A protein surface that mixes exposed hydrocarbon with charged groups sets a binder two tasks at once: covering the greasy parts, and compensating any polar group that loses its water in the process. The largely helical site considered here, on a MalT-like TPR region domain-containing protein from leotiomyceta, posed that problem for a 91-residue minibinder. All structures and effects described were computed, by predicting each complex and evaluating its interface, and none was measured.

The target sequence was: MCQRALLGYEKACGPNHTSTLNVVDTFGLLYKFQGNLDEAEKMYQRALQGYEKALGLENVARYRPALVTIENLGDLFAAQERLGEAKEMYSRACTCFQALLGPSSDICQRLERRLASLDAT

The starting binder was: SSKFVIDLPALVVALLIKHLKNHRPPDAHKDAIATLEKLIDRFEMEESPSVKKVVKLMEDLVKKLKKDPKMSIDKIIKELKKLVKKIKKQA

A model of the two together, with the target as the first chain:
Amino acid sequence: MCQRALLGYEKACGPNHTSTLNVVDTFGLLYKFQGNLDEAEKMYQRALQGYEKALGLENVARYRPALVTIENLGDLFAAQERLGEAKEMYSRACTCFQALLGPSSDICQRLERRLASLDAT
Amino acid sequence: SSKFVIDLPALVVALLIKHLKNHRPPDAHKDAIATLEKLIDRFEMEESPSVKKVVKLMEDLVKKLKKDPKMSIDKIIKELKKLVKKIKKQA
């Protein structure tokens, strides 16, 4: 079922269309909840690389779904005790969300809590 | 297809329910909101009417959760189960 959804999007829109990449990221979240962290990382990395290819790096910084994928990589790296990599991802997403939404947004406050949590450990 | 796009949020929410039941994390309220907001961000730009309805359903639950920050984990699980049923009706 899940593989058919992704193949359908790839066939209809192409493998790097933002609609396809949003589905790819959602598979990453699915794999993460299943405990399949290696596959989750593959999906998130594919999604992020695809956003960068489709939009360019400047526009990725302004595209909320791509920024959430960066946060998802941060969460995944933190779960694997890859704390330097997690901090890099959270800081990147936080900077971009602050520019888009302002520092008092729920997303920015969440990212700041995650960054603070990494420093306490 | 829009049916498959509807199925993915339902599957993620179902796994979130299982996670909350099995681990009973102290931040379940924040975890539920964060998961739903991530799904909303993923699908809010989709043009399909049925996907737009699914996004609206998730937004309504986020609003309900934010209005009751002390909602018990058991009630959160109950609301998430209701959400899954409503999402599946859109297919």

Each trial made one or more replacements in the baseline, meaning the best binder so far, and was compared with it.

Trial 1 made p.Asp7Leu in the binder's first helix, where the aspartate had rested against target Met1. Predicted affinity was essentially unchanged, and the baseline stood. The leucine only grazed Met1, although binder Leu8 gained contact with target Cys2. A hydrophobic side chain probably had little to bury here.

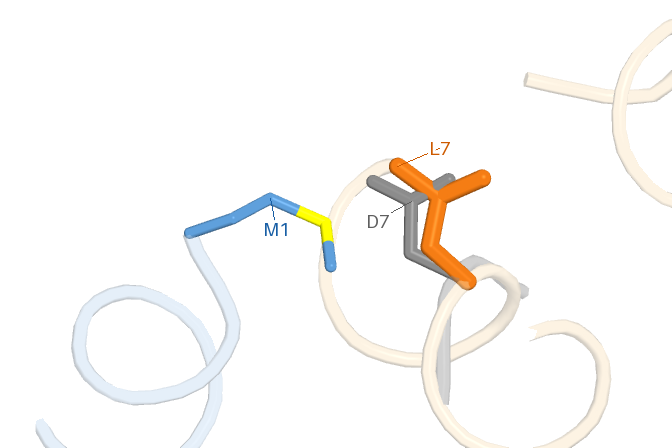
Replacement p.Asp7Leu beside target Met1, with the old side chain gray, the new one orange and target residues blue. Throughout, dashed lines are the polar contacts of just the one model drawn; the text counts only contacts that most of the models share.

Trial 2 combined p.Leu15Met with p.Glu46Asp. The leucine had lain against target Leu30, Phe33 and Gln34, while the glutamate, in a loop, brushed target Tyr9 and Ser19. The pair left predicted affinity about level and was not kept. Methionine retained only Phe33, and the shorter aspartate had no stable partner. The contacts did not explain why these losses were tolerated.

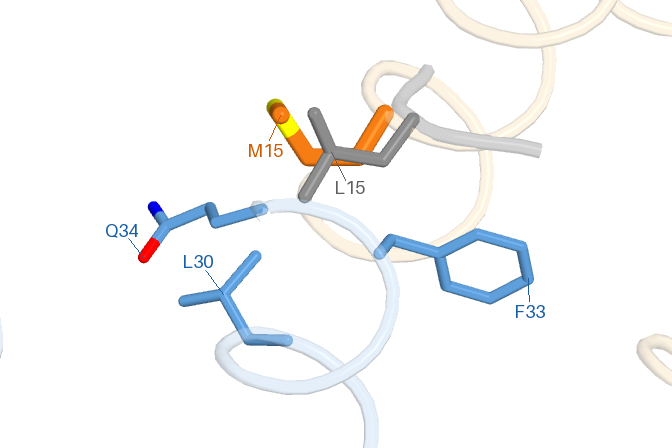
Replacement p.Leu15Met with target Leu30, Phe33 and Gln34.

Trial 3 enlarged two first-helix residues through p.Phe4Trp and p.Val5Phe. The originals had touched target Ala5 and Tyr9, respectively. No real change in predicted affinity followed, so neither replacement was retained. Tryptophan spread across target Met1, Ala5 and Tyr9, and the new phenylalanine stayed on Tyr9. Contacts were both gained and lost elsewhere, and may have cancelled out.

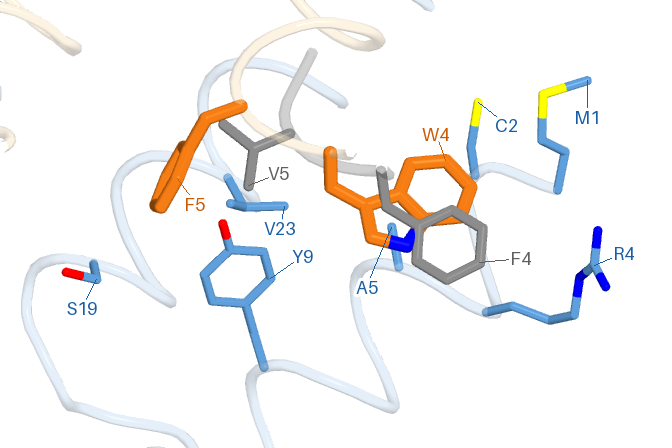
Replacements p.Phe4Trp and p.Val5Phe near target Met1, Ala5 and Tyr9.

Trial 4 altered the second helix with p.Lys30Glu and p.Asp41Ile. The lysine had sat near the likewise positive target Arg113; the aspartate had formed a salt bridge with target Arg64 and touched Val68. Predicted affinity increased greatly, and this design became the baseline.

Binder Glu30 now paired with target Arg113 and leaned on Arg110. Binder Ile41 covered target Arg64, Pro65 and Val68, while binder Glu44 took over the bridge to Arg64. Turning repulsion into attraction and covering a nonpolar patch were both plausible benefits, but their shares could not be separated.

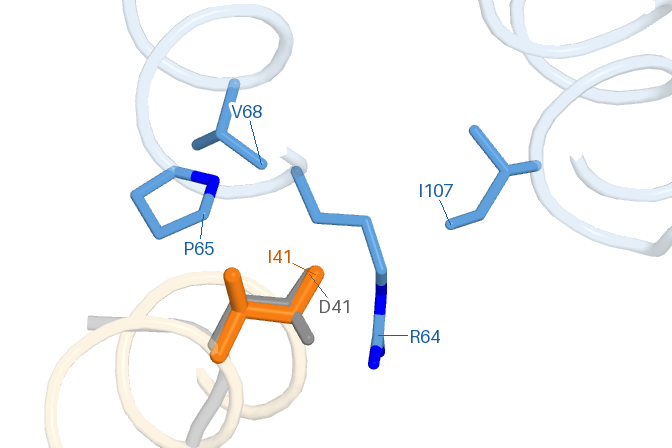
Replacement p.Asp41Ile among target Arg64, Pro65, Val68 and Ile107.

Trial 5 introduced p.Val12Gln and p.Lys38Tyr. The first-helix valine had nestled against target Leu30 and Phe33. The second-helix lysine had run along target Val68 and Glu71, hydrogen-bonded to Asn72 and formed a salt bridge with Asp75. A large decrease in predicted affinity ruled the pair out.

Glutamine contacted target Thr26 and Leu29, bonding to the Thr26 backbone, while tyrosine touched target Val68 and Asn72 without either of lysine's polar interactions. The lost charge pair, an amide placed in greasy surroundings, or both could have been responsible.

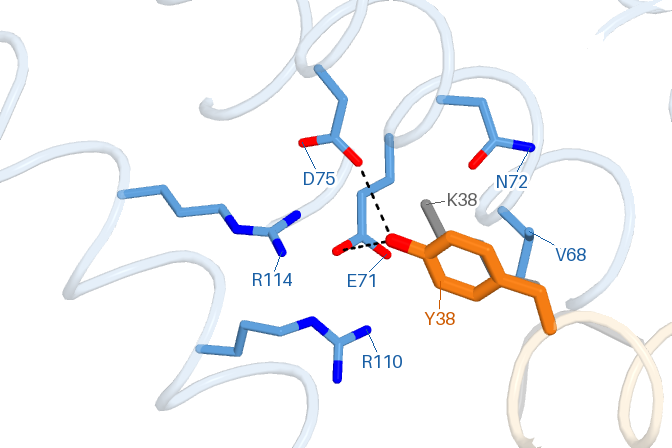
Replacement p.Lys38Tyr with target Val68, Glu71, Asn72 and Asp75.

Trial 6 made p.Leu8Met and p.Lys18Glu in the first helix. The leucine had contacted target Thr26 and Leu30, whereas the lysine had no consistent partner. Predicted affinity held steady, as did the baseline. Methionine kept both contacts and added target Phe27, and glutamate stayed off the target. One flexible hydrophobic side chain apparently substituted for another.

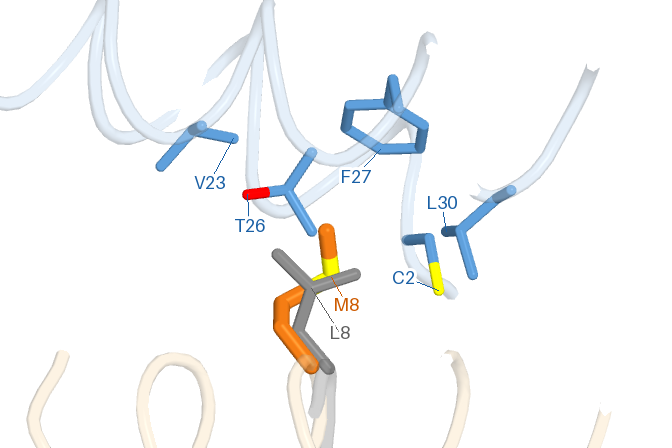
Replacement p.Leu8Met near target Thr26, Phe27 and Leu30.

Trial 7 paired p.Phe4Leu with p.Val13Ile on the same helix. In this baseline the phenylalanine had reached target Cys2, Ala5, Tyr9 and Val23, and the valine had made no lasting contact. With predicted affinity about the same, both were set aside. Leucine kept just Ala5 and Tyr9, and isoleucine found no partner, suggesting that the ring's wider reach was dispensable.

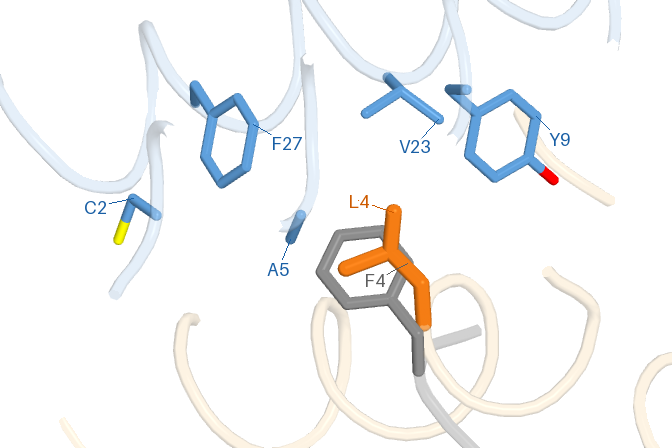
Replacement p.Phe4Leu with target Cys2, Ala5, Tyr9 and Val23.

Trial 8 brought together p.Asp7Leu, p.Leu11Ala and p.Leu15Tyr, all in the first helix. The aspartate had lacked a stable contact, binder Leu11 had touched target Leu30, and binder Leu15 had touched target Leu30, Phe33 and Gln34. Predicted affinity increased, and all three entered the baseline.

Tyrosine lay against target Leu30 and Gln34, while the new leucine and alanine merely skimmed the target. Nearby, binder Phe4 left target Tyr9 and Val23 and reached Arg4, and binder Val5 and Leu8 gained target Tyr9 and Cys2, respectively. The helix may have settled differently, though no single replacement could be credited.

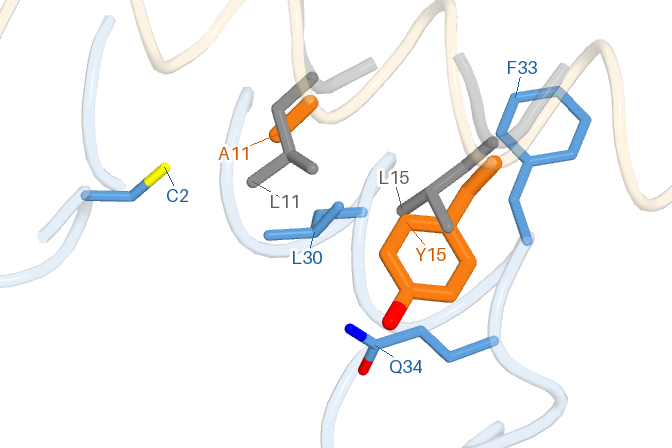
Replacements p.Leu15Tyr and p.Leu11Ala with target Cys2, Leu30, Phe33 and Gln34.

Trial 9 tested p.Ser1Val at the binder's amino terminus, where serine had made no persistent target contact. This decreased predicted affinity, and serine stayed. Valine scarcely reached target Tyr9, so the contacts offered no clear explanation.

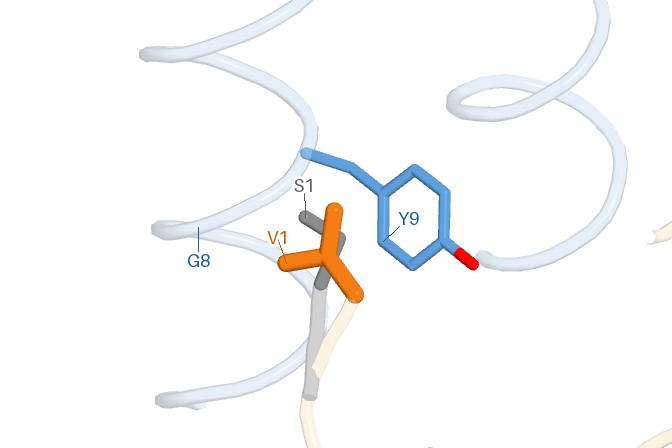
Replacement p.Ser1Val near target Gly8 and Tyr9.

Trial 10 made p.Leu7Met and p.Glu46Asn. The leucine had grazed target Met1 and Cys2, and the loop glutamate by now had a hydrogen bond to target Tyr9. Predicted affinity hardly moved, leaving the baseline in place. Methionine brushed Cys2 and asparagine brushed Tyr9. The lost bond was perhaps worth little, as is common where water competes for the same groups.

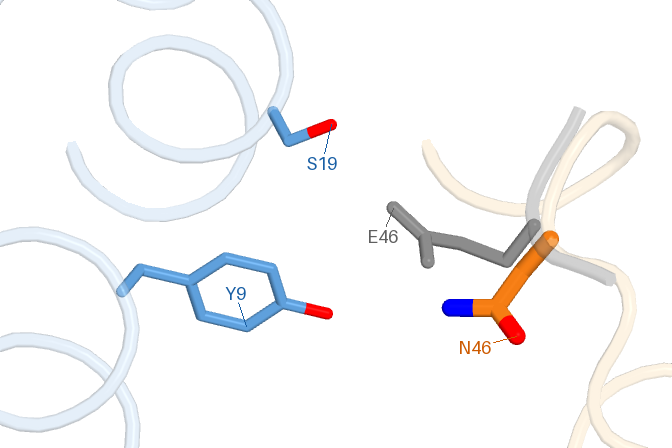
Replacement p.Glu46Asn beside target Tyr9 and Ser19.

Trial 11 combined p.Ile41Glu and p.Glu46Leu. The isoleucine had covered target Arg64, Pro65 and Val68, and the glutamate had bonded to target Tyr9. The result was a decrease in predicted affinity, and the pair was dropped.

Binder Glu41 formed a salt bridge with target Arg64 but lost Pro65 and Val68, and binder Glu44 lost its own bridge. Binder Leu46 rested on target Tyr9 and Ser19. Giving up nonpolar coverage merely to exchange one bridge for another was a likely cost, although the loop replacement may have contributed.

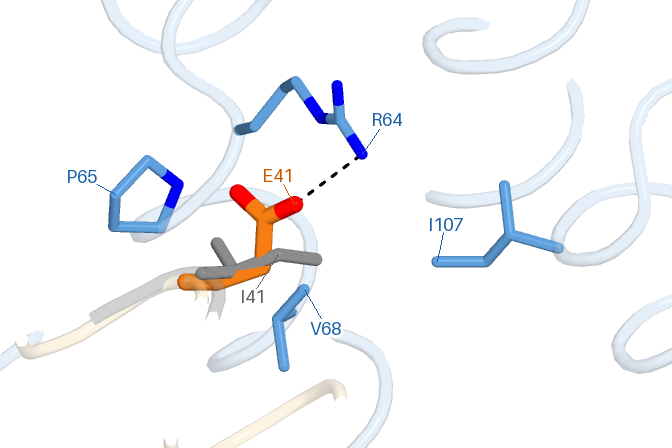
Replacement p.Ile41Glu among target Arg64, Pro65, Val68 and Ile107.

Trial 12 introduced p.Phe4Ile and p.Asp27Asn. The phenylalanine had lain against target Met1 and Arg4, and the loop aspartate had just reached target Arg114. Predicted affinity remained comparable, and neither was adopted. Isoleucine touched target Ala5, asparagine had no steady partner, and binder Glu46 lost its bond to target Tyr9. Binder position 4 again seemed tolerant of different hydrophobic shapes.

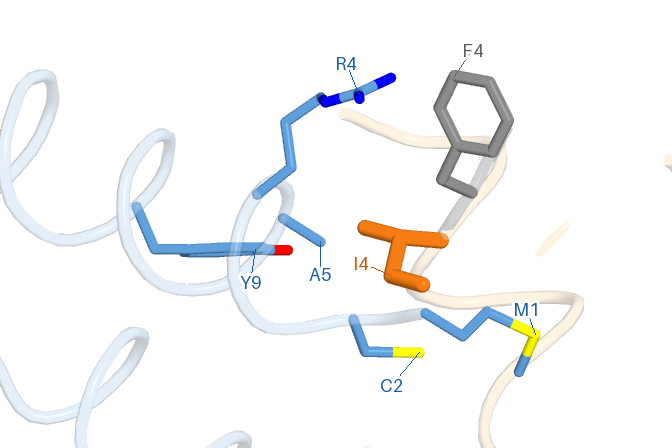
Replacement p.Phe4Ile near target Met1, Arg4 and Ala5.

Trial 13 placed an aromatic ring on each of the first two helices with p.Val5Tyr and p.Ala34Trp. The valine had touched target Tyr9, and the alanine target Arg110. Together they decreased predicted affinity and were discarded. Both rings kept those partners, with tyrosine adding target Val23 and tryptophan adding target Arg114. These gains did not explain the result, though the bulk may have been awkward to accommodate.

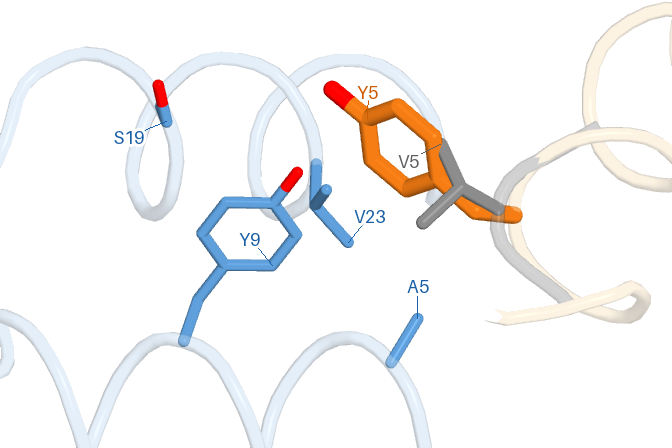
Replacement p.Val5Tyr with target Ala5, Tyr9, Ser19 and Val23.

Trial 14 made the single second-helix replacement p.Arg42Asn. The arginine had formed a salt bridge with target Asp25, lain against Asn22 and Val68, and hydrogen-bonded to Thr69 and the Pro65 backbone; its own backbone had bonded to target Asn22. Predicted affinity increased sharply, giving a new baseline.

Asparagine preserved the backbone bond to target Asn22 and hydrogen-bonded to target Asp25 and Thr26. Immobilizing a long, charged side chain and stripping away its water is costly, so a compact amide may have satisfied this polar spot more cheaply.

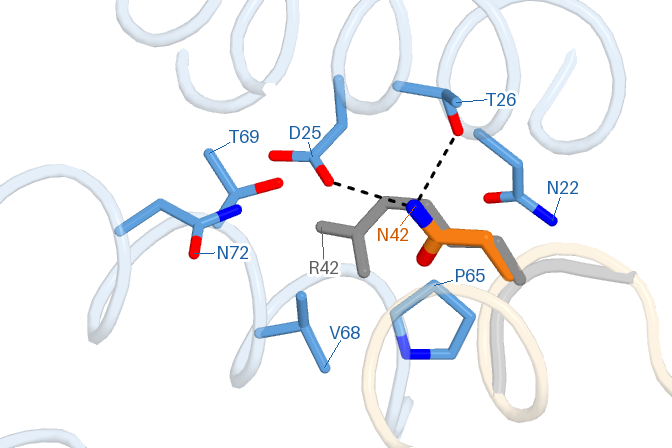
Replacement p.Arg42Asn with target Asn22, Asp25, Thr26, Pro65 and Thr69.

Trial 15 paired p.Tyr15Leu with p.Gln90His. The tyrosine had contacted target Leu30, Phe33 and Gln34, while the fourth-helix glutamine had no regular partner. There was no appreciable shift in predicted affinity, and the baseline was retained. Leucine touched the same residues and histidine remained unengaged, suggesting that tyrosine was not essential at binder position 15.

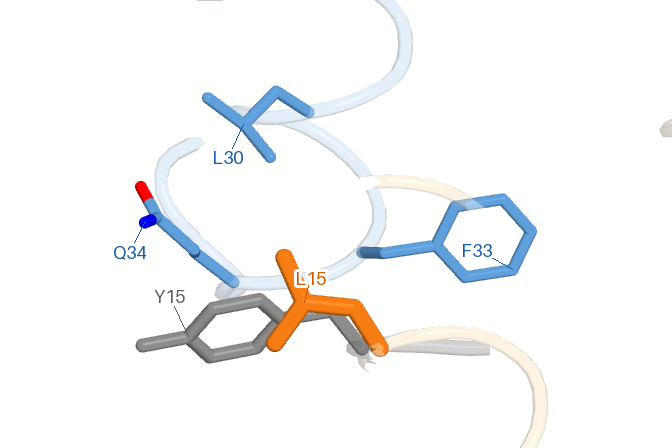
Replacement p.Tyr15Leu beside target Leu30, Phe33 and Gln34.

Trial 16 combined p.Ile41Phe, p.Phe43Ser and p.Glu46Leu. The isoleucine had covered target Arg64, Pro65 and Val68, the second-helix phenylalanine had rested on target Thr26, and the glutamate had bonded to target Tyr9. Predicted affinity decreased steeply, and none was kept.

Binder Phe41 contacted target Val68 and Ile107, serine lost hold of the target, and leucine only skimmed target Tyr9 and Ser19. Several first-helix contacts also disappeared, and binder Lys38 came near the like charge of target Lys32. The fit seemed broadly disturbed, with no one replacement isolated as the cause.

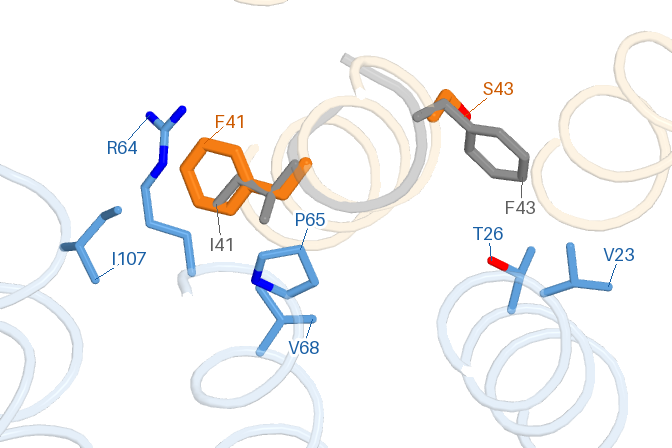
Replacements p.Ile41Phe and p.Phe43Ser near target Thr26, Arg64, Pro65, Val68 and Ile107.

The best design overall was that of trial 14, with predicted affinity far above the start. It carried p.Asp7Leu, p.Leu11Ala, p.Leu15Tyr, p.Lys30Glu, p.Asp41Ile and p.Arg42Asn, and its interface was predicted with confidence.

Its sequence was: SSKFVILLPAAVVAYLIKHLKNHRPPDAHEDAIATLEKLIINFEMEESPSVKKVVKLMEDLVKKLKKDPKMSIDKIIKELKKLVKKIKKQA

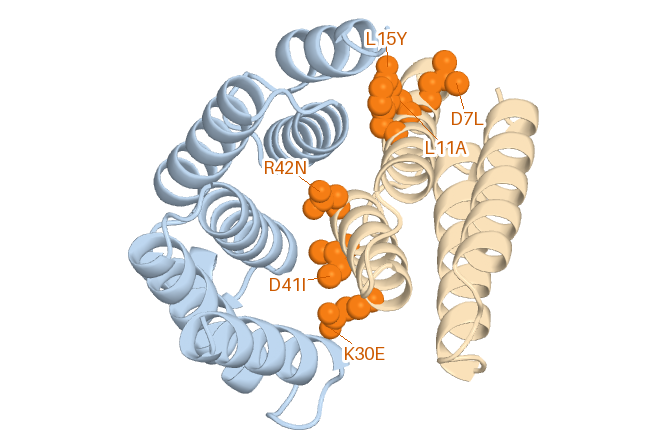
The whole final complex, with the target pale blue, the binder pale orange and side chains that differ from the start as orange spheres.

On the binder's first helix, the predictions favored a mostly hydrophobic face. Binder Leu8 met target Cys2, Thr26 and Phe27, while binder Ala11, Val12, Tyr15 and Leu16 covered the patch around target Leu30 and Phe33. Binder positions 4, 8 and 15 accepted more than one hydrophobic shape.

On the second helix, they favored complementary charges: binder Glu30 and Glu37 facing target Arg110, Arg113 and Arg114, and binder Lys38 facing target Asp75. The preferred design also placed nonpolar Ile41 over target Pro65 and Val68, and its Phe43 on target Thr26. The clearest individual preference was for a short, neutral asparagine over arginine at binder position 42, beside target Asp25 and Thr26.

The predictions disfavored valine at binder position 1. With blame less certain, they also disfavored combinations that made binder positions 12, 41 or 43 polar, removed the charge at 38, put leucine at 46, or set large rings at both 5 and 34.